# Designing a nanobody against a Bacillaceae thioredoxin family protein

The target, a thioredoxin family protein from Bacillaceae, or possibly one domain of it: MEPLLVHSLDELETFLASHETKAIYISQENCSVCHALWPQVHPLFEQASIPLAKVDATQVKEIAGKFLVFTVPTIIVLKGDREEIRESRFIQVAKLAEDLRRLSK

The starting binder, a nanobody of 123 residues: QVQLQESGGGLVQAGGSLRLTCALSERNFNNYVMGWFRQPPGKEREFVASLDLRDDITHYTDSVKGRFTISRDNAENTLYLQMNSLKTEDTAVYYCAALRITGDRYRATPGYWGQGTQVTVSS

In silico complex, binder last:
Amino acid sequence: MEPLLVHSLDELETFLASHETKAIYISQENCSVCHALWPQVHPLFEQASIPLAKVDATQVKEIAGKFLVFTVPTIIVLKGDREEIRESRFIQVAKLAEDLRRLSK
Amino acid sequence: QVQLQESGGGLVQAGGSLRLTCALSERNFNNYVMGWFRQPPGKEREFVASLDLRDDITHYTDSVKGRFTISRDNAENTLYLQMNSLKTEDTAVYYCAALRITGDRYRATPGYWGQGTQVTVSS
Repeated sequence: MEPLLVHSLDELETFLASHETKAIYISQENCSVCHALWPQVHPLFEQASIPLAKVDATQVKEIAGKFLVFTVPTIIVLKGDREEIRESRFIQVAKLAEDLRRLSK
Repeated sequence: QVQLQESGGGLVQAGGSLRLTCALSERNFNNYVMGWFRQPPGKEREFVASLDLRDDITHYTDSVKGRFTISRDNAENTLYLQMNSLKTEDTAVYYCAALRITGDRYRATPGYWGQGTQVTVSS
């Protein structure tokens, strides 16, 4: 399942409402760490069959207040409205993969 | 139970200054990323500034860089936002927010919001 690229709050809210378990990857254009990390992260969600949206915080300015985002990159995994996983800044890919595996069980 | 209490808002003329204060009720102050958000009239809440209390790394939204300074006082478990050269577009309800950093990364990090303090900048 390929990630959805989100360009507006309306698109984000539609995505969130369409899935019980889902994830958002919060990035921005001038974040080189975000861009380098993205290709390491999105395959994990494909493997776990968890729908993933990539959100540019510069385009969707409401995201920071909506999800209490202080820095990028930030990854949030939700079941319904409940946050199950949140990782920011120094995201350890192997640990995220383990966390996603535990969530799927 | 963690609580955030903002103070220091008010009415100020453009070009003036205010200092916002946010007191955190928990003893492990250094286990947080803290920051300020604001909600202008008729708009969504937007990010202003953050301070990672583990290593003092800060971030600011572009519109406040050079005018606002986020800082802390560990002895008082307090976060500050010094706002200088205020503009009418800085008018908003300002919220303190905190994310508690836990050692268990597989669990959600608890997030907390204050009740907000009004800042009004008149021309």

The site on the target includes the loop residues L68, V69, F70, T71 and R89, strand residues such as E83, R86 and E87, and helix residues such as E62, A64, G65 and K95. Numbering runs sequentially along each chain and follows no antibody scheme. Every structure and binding effect described here is computed, not measured.

At the start, the binder's V33, F37, F47, S50 and L99 surround the target's F70. From the CDR2 loop, D52 and D55 form salt bridges with the target's R89, while from CDR3, R105 pairs with the target's E87. Each mutant is compared with the working design, the best one up to that point.

## R54->A, L99->F and A108->I

What happens when the binder loses an arginine in CDR2 and gains two larger side chains in CDR3?

The mutant is predicted to be severely damaging. Beforehand, the binder's R54 sits near the like-charged target R89, L99 rests against the target's F70 and R86, and A108 meets E83. The mutant cannot be placed reliably, so its contacts are unknown. A rigid ring at 99 may crowd the interface, but no single swap can be blamed.

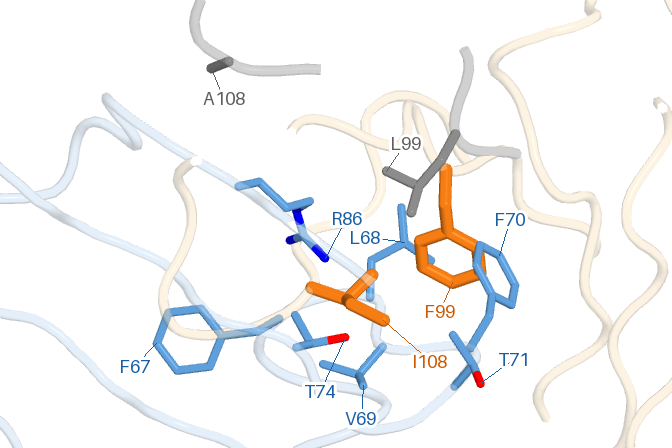
L99->F and A108->I laid onto the earlier pose near target L68, F70 and R86, with old side chains gray, new ones orange and target residues blue. Only one of the repeated predictions is pictured each time, with dashes for its possible hydrogen bonds; only those that persist from model to model count as bonds in the text.

## L99->M

How does methionine compare with leucine at this CDR3 position?

It outperforms leucine in silico. The binder's M99 keeps the contacts with target F70 and R86 and also reaches L68. Methionine is unbranched and flexible, which probably lets it follow this largely nonpolar surface further. The swap enters the working design.

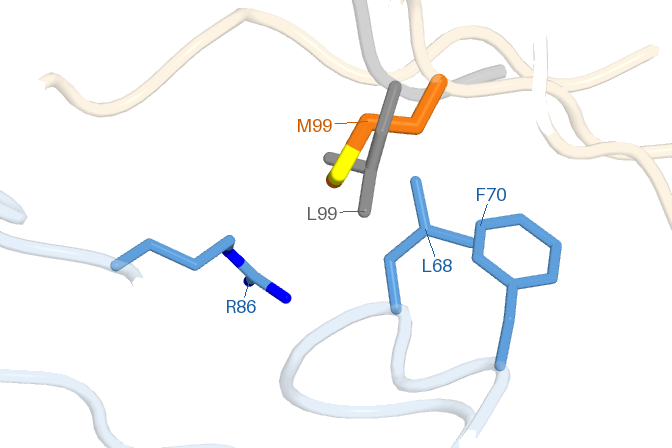
L99->M beside target L68, F70 and R86.

## H59->W

What does a larger ring do at position 59 of CDR2?

It is predicted to boost binding. In the working design, the binder's H59 only grazes the target's F70 and T71, whereas W59 lies against T71 and R89. A broad aromatic face suits both a threonine methyl group and the long side chain of arginine, which may explain the gain. W59 is carried forward alongside M99.

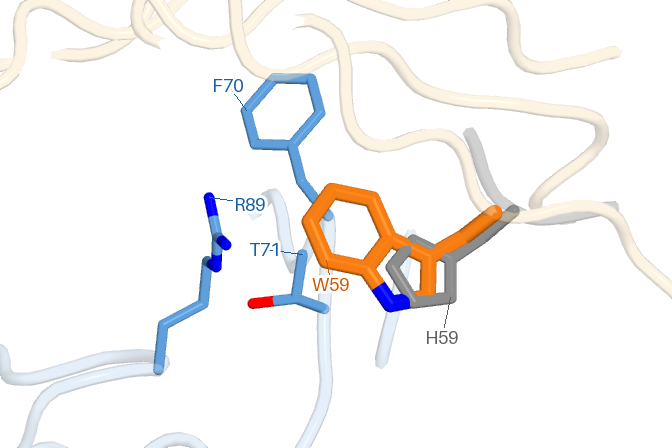
H59->W with target F70, T71 and R89.

## S50->G

How much does a small serine in CDR2 matter?

Replacing it is expected to give a much weaker binder. The binder's S50 touches the target's F70 and hydrogen-bonds to its backbone. Glycine loses that bond and most of the contact, and the binder's M99 also loses hold of F70. The serine seems to help seat the target loop, so it stays.

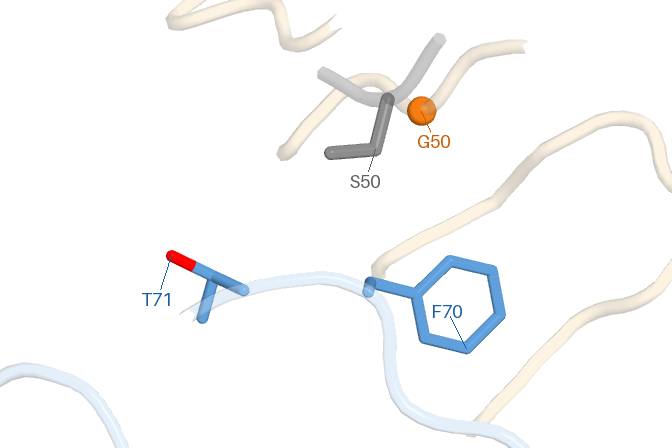
S50->G next to target F70 and T71.

## D55->Y

Can tyrosine stand in for this CDR2 aspartate?

The swap is predicted to diminish binding. The binder's D55 forms a salt bridge with target R89, while Y55 finds no lasting partner. The binder's D52 loses its own bridge to R89 too, and R54 no longer sits near that arginine. Easing this repulsion apparently cannot make up for two lost ion pairs.

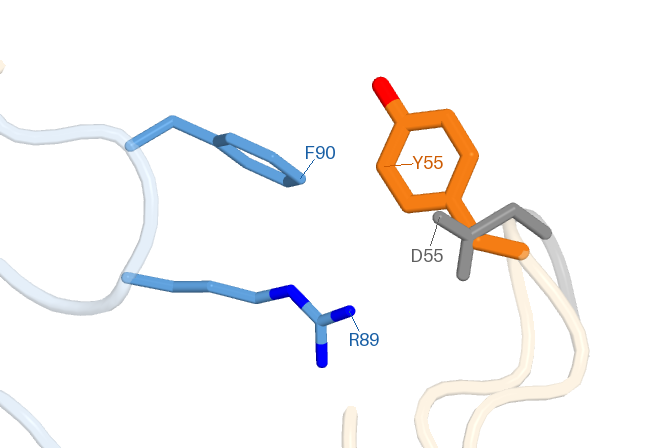
D55->Y near target R89 and F90.

## Y106->R

What comes of a positive charge at position 106 in CDR3?

It is predicted to be tolerated, with no real gain. The binder's Y106 only brushes the target's E84, and R106 does the same. Opposite charges could pair here, but no salt bridge forms in the model. The working design keeps Y106.

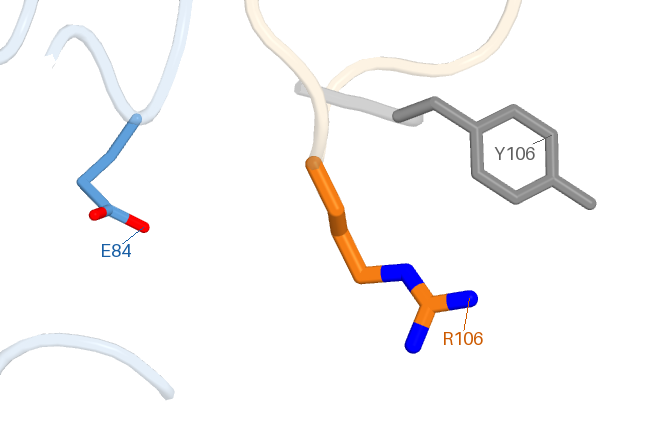
Y106->R beside target E84.

## D52->Y

How does tyrosine fare in place of the other aspartate facing target R89?

The mutant performs about the same in silico. The binder's Y52 trades a salt bridge for contact with target T71 and R89. Meanwhile the binder's R54 is no longer close to R89, and W59 loses its contact with that residue. Gains and losses appear to cancel, and the swap is not adopted.

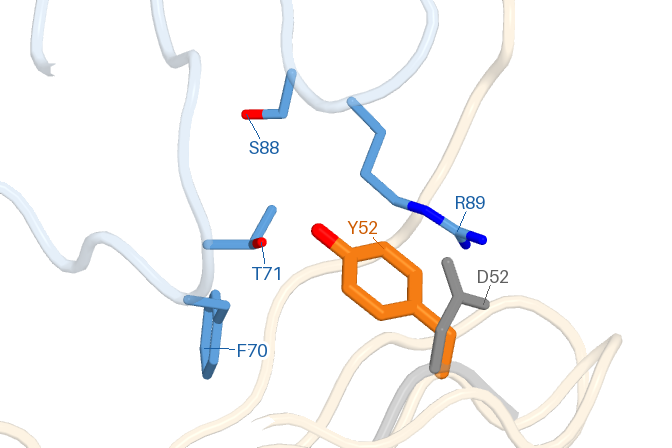
D52->Y among target F70, T71, S88 and R89.

## D52->Y, W59->F and I101->V

What if that tyrosine comes with smaller side chains at 59 and 101?

The combination is predicted to be advantageous. The binder's Y52 again gives up the salt bridge to lie against target T71 and R89, and the like-charge approach of R54 disappears. F59 keeps T71 but, unlike W59, leaves R89 alone. Position 101 in CDR3 has no persistent target contact with either residue.

Since D52->Y alone is neutral, at least one companion swap matters. Perhaps the smaller ring at 59 fits better beside Y52, though an indirect effect of V101 cannot be excluded. All three join the working design.

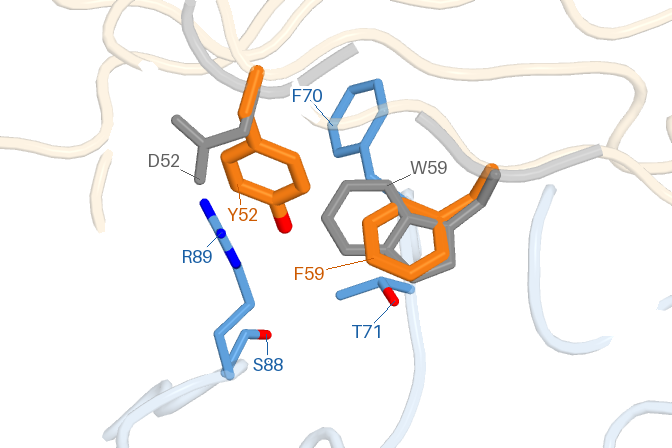
W59->F and D52->Y with target F70, T71, S88 and R89.

## Y52->D

What does returning to aspartate do, with F59 and V101 in place?

This mutant underperforms in silico. The binder's D52 regains its salt bridge with target R89, but the ring's contact with T71 and R89 is gone, and the binder's R54 again lies near R89. This isolates a contribution from Y52, which stays. The value of a swap can depend on the rest of the binder: tyrosine is neutral earlier and favored here.

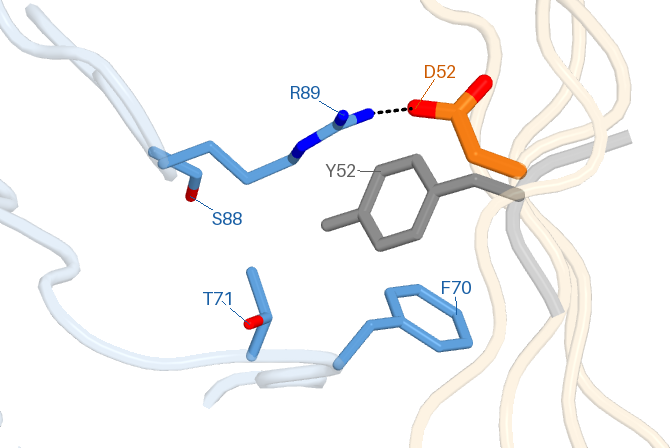
Y52->D with target F70, T71, S88 and R89.

## A108->Y

What does a large side chain at position 108 in CDR3 bring?

Predicted binding is essentially unchanged. The binder's A108 hardly reaches the target's E83, and Y108 makes fuller contact. Covering a charged residue that is well suited to water may simply be worth little. Alanine remains.

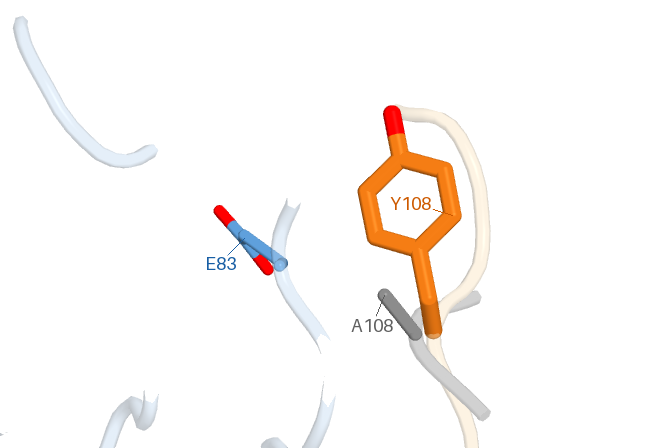
A108->Y beside target E83.

## M34->F, Y106->V and A108->M

How do three nonpolar swaps across CDR1 and CDR3 fare together?

The result is expected to be a weaker binder. The binder's F34, like M34, only skims target F70. Y106, which now rests against the target's K95, gives way to a valine with no steady contact, while M108 gains contact with E83. Losing K95 could contribute, as could a disturbance of the nanobody's core at 34, but the effects cannot be separated.

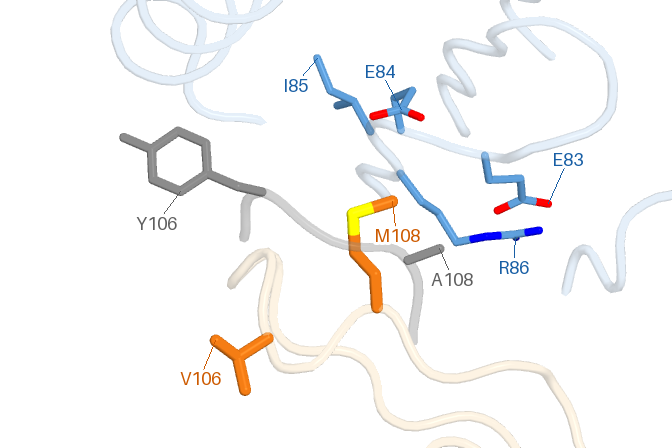
Y106->V and A108->M near target E83, E84, I85 and R86, with the old binder laid onto the new pose.

## M99->T

What happens with a short, polar residue at 99?

Predicted binding is sharply diminished. The binder's M99 spans target L68, F70 and R86, but T99 reaches only F70. Added contact between the binder's R105 and target E87 does not compensate. Threonine probably leaves this nonpolar space underfilled.

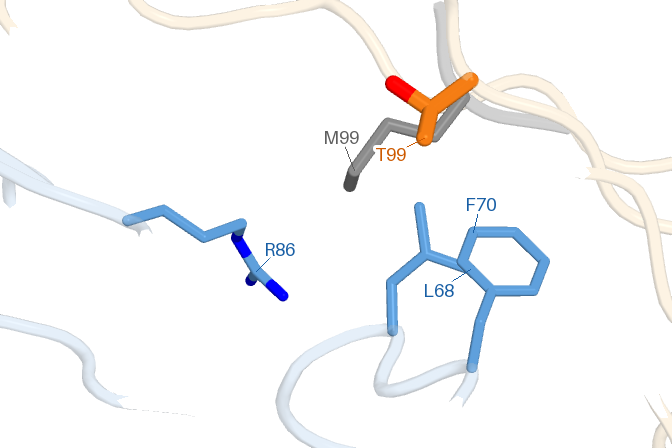
M99->T with target L68, F70 and R86.

## D55->Y beside Y52 and F59

How does tyrosine at 55 behave in the reshaped CDR2?

It is predicted to be highly damaging. The binder's Y55 loses the salt bridge with target R89 and only grazes F90. Nearby contacts shift: the binder's Y52 and I57 lose R89, while I57 picks up F90 and F59 picks up R89. With position 52 uncharged, D55 supplies the only salt bridge to R89, which may be why the cost is greater than before.

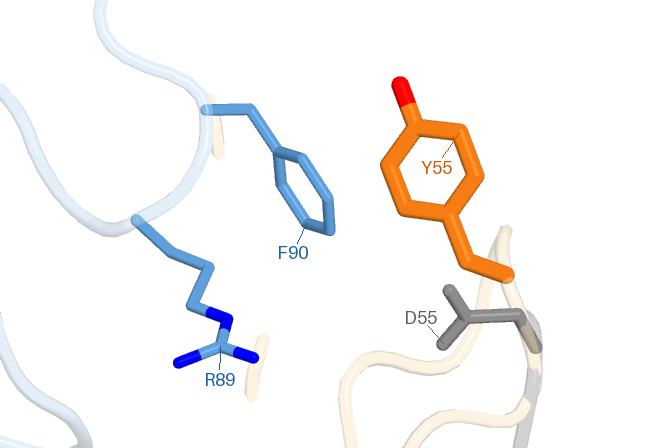
D55->Y with target R89 and F90.

## M99->W

How does the largest side chain fare at 99?

The mutant underperforms badly in silico. The binder's M99 fits among target L68, F70 and R86, but with W99 no dependable complex emerges. Crowding is a plausible cause. Taken with the leucine and threonine results, and consistent with the earlier mutant containing F99, this suggests a space suited to a medium-sized, flexible, nonpolar chain.

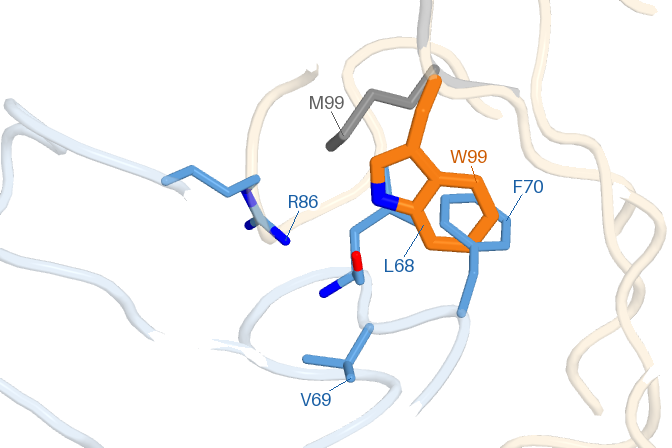
M99->W laid onto the earlier pose near target L68, V69, F70 and R86.

## Y106->K

What does lysine do at position 106?

It is predicted to be tolerated, leaving binding about level. The binder's Y106 touches target K95, whereas K106 lies near the like-charged target R102. That exchange looks unfavorable, so the contacts do not explain the result. Tyrosine is kept.

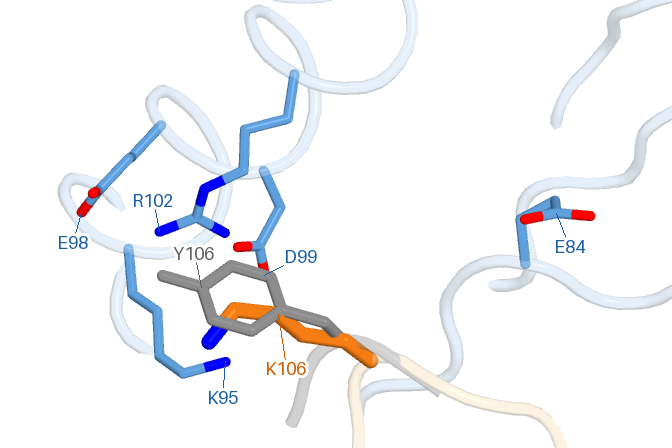
Y106->K near target E84, K95, E98, D99 and R102.

## A97->F

What follows from placing a ring at the base of CDR3, next to target F70?

A far weaker binder is expected. The binder's A97 already touches F70, and the F97 mutant yields no trustworthy binding arrangement. The added ring probably takes up room that the target's own ring needs.

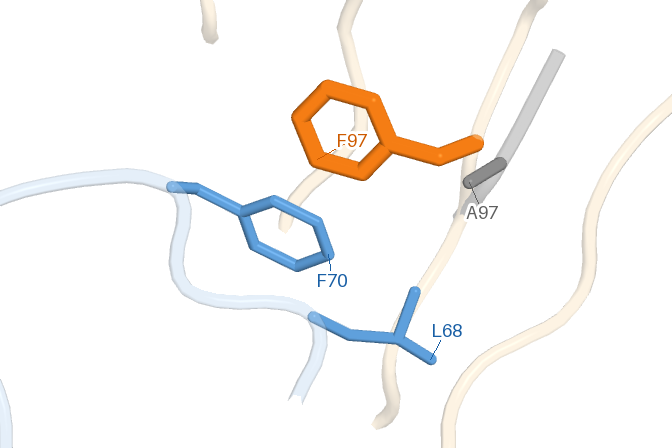
A97->F beside target L68 and F70.

## G35->A, S50->Y and Y106->K

What is the effect of enlarging two residues near target F70 while placing lysine at 106?

The set is predicted to diminish binding greatly. In the working design, the binder's G35 in CDR1 lightly touches F70, S50 hydrogen-bonds to its backbone, and Y106 meets target K95. The mutant has no reliable pose to inspect. Because Y106->K alone is tolerated, suspicion falls on the other two swaps, either of which could crowd F70. S50->Y also removes the serine hydroxyl.

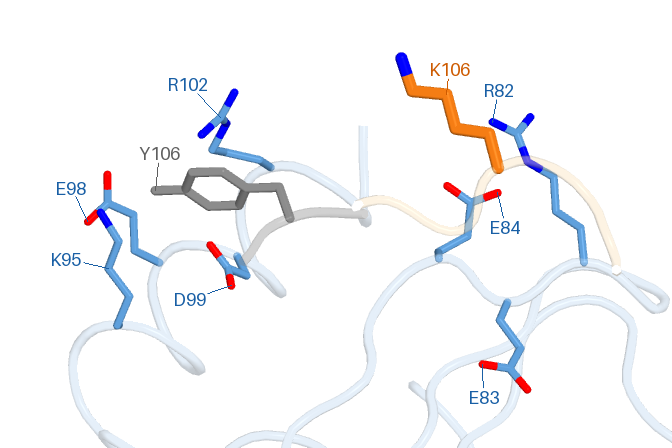
Y106->K laid onto the earlier pose near target E83, E84, K95, D99 and R102.

## What this target wants from a binder

The best design overall carries D52->Y, H59->F, L99->M and I101->V relative to the start. It is expected to be a much stronger binder than the starting nanobody, and its interface is modelled with confidence.

Its sequence: QVQLQESGGGLVQAGGSLRLTCALSERNFNNYVMGWFRQPPGKEREFVASLYLRDDITFYTDSVKGRFTISRDNAENTLYLQMNSLKTEDTAVYYCAAMRVTGDRYRATPGYWGQGTQVTVSS

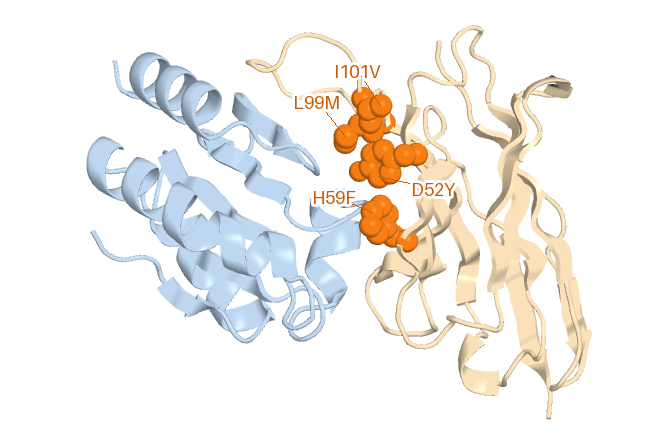
The whole final complex, with the target pale blue, the binder pale orange and side chains that differ from the start as orange spheres.

Above all, the predictions favor a close-fitting pocket for the target's F70, lined by the binder's V33, F37, F47, S50, A97 and M99. Position 50 does best as serine, bonding to the target backbone, and 97 as a small residue. At 99, methionine's flexible nonpolar chain covers target L68, F70 and R86. The binder's F37 and W113 cover target G65 and L68, and its R105 pairs with target E87, though none of these three is varied here.

Around the target's T71 and R89, the predictions favor aromatic rings at binder positions 52 and 59, best as Y52 with F59, together with a negative charge at 55 to pair with R89. Positions 106 and 108 accept the single swaps tried without benefit, and the role of V101 is unresolved.

The changes to avoid, by these predictions, are bulky rings at 97 or 99, a short polar residue at 99, loss of the serine at 50, and loss of the salt bridge from 55.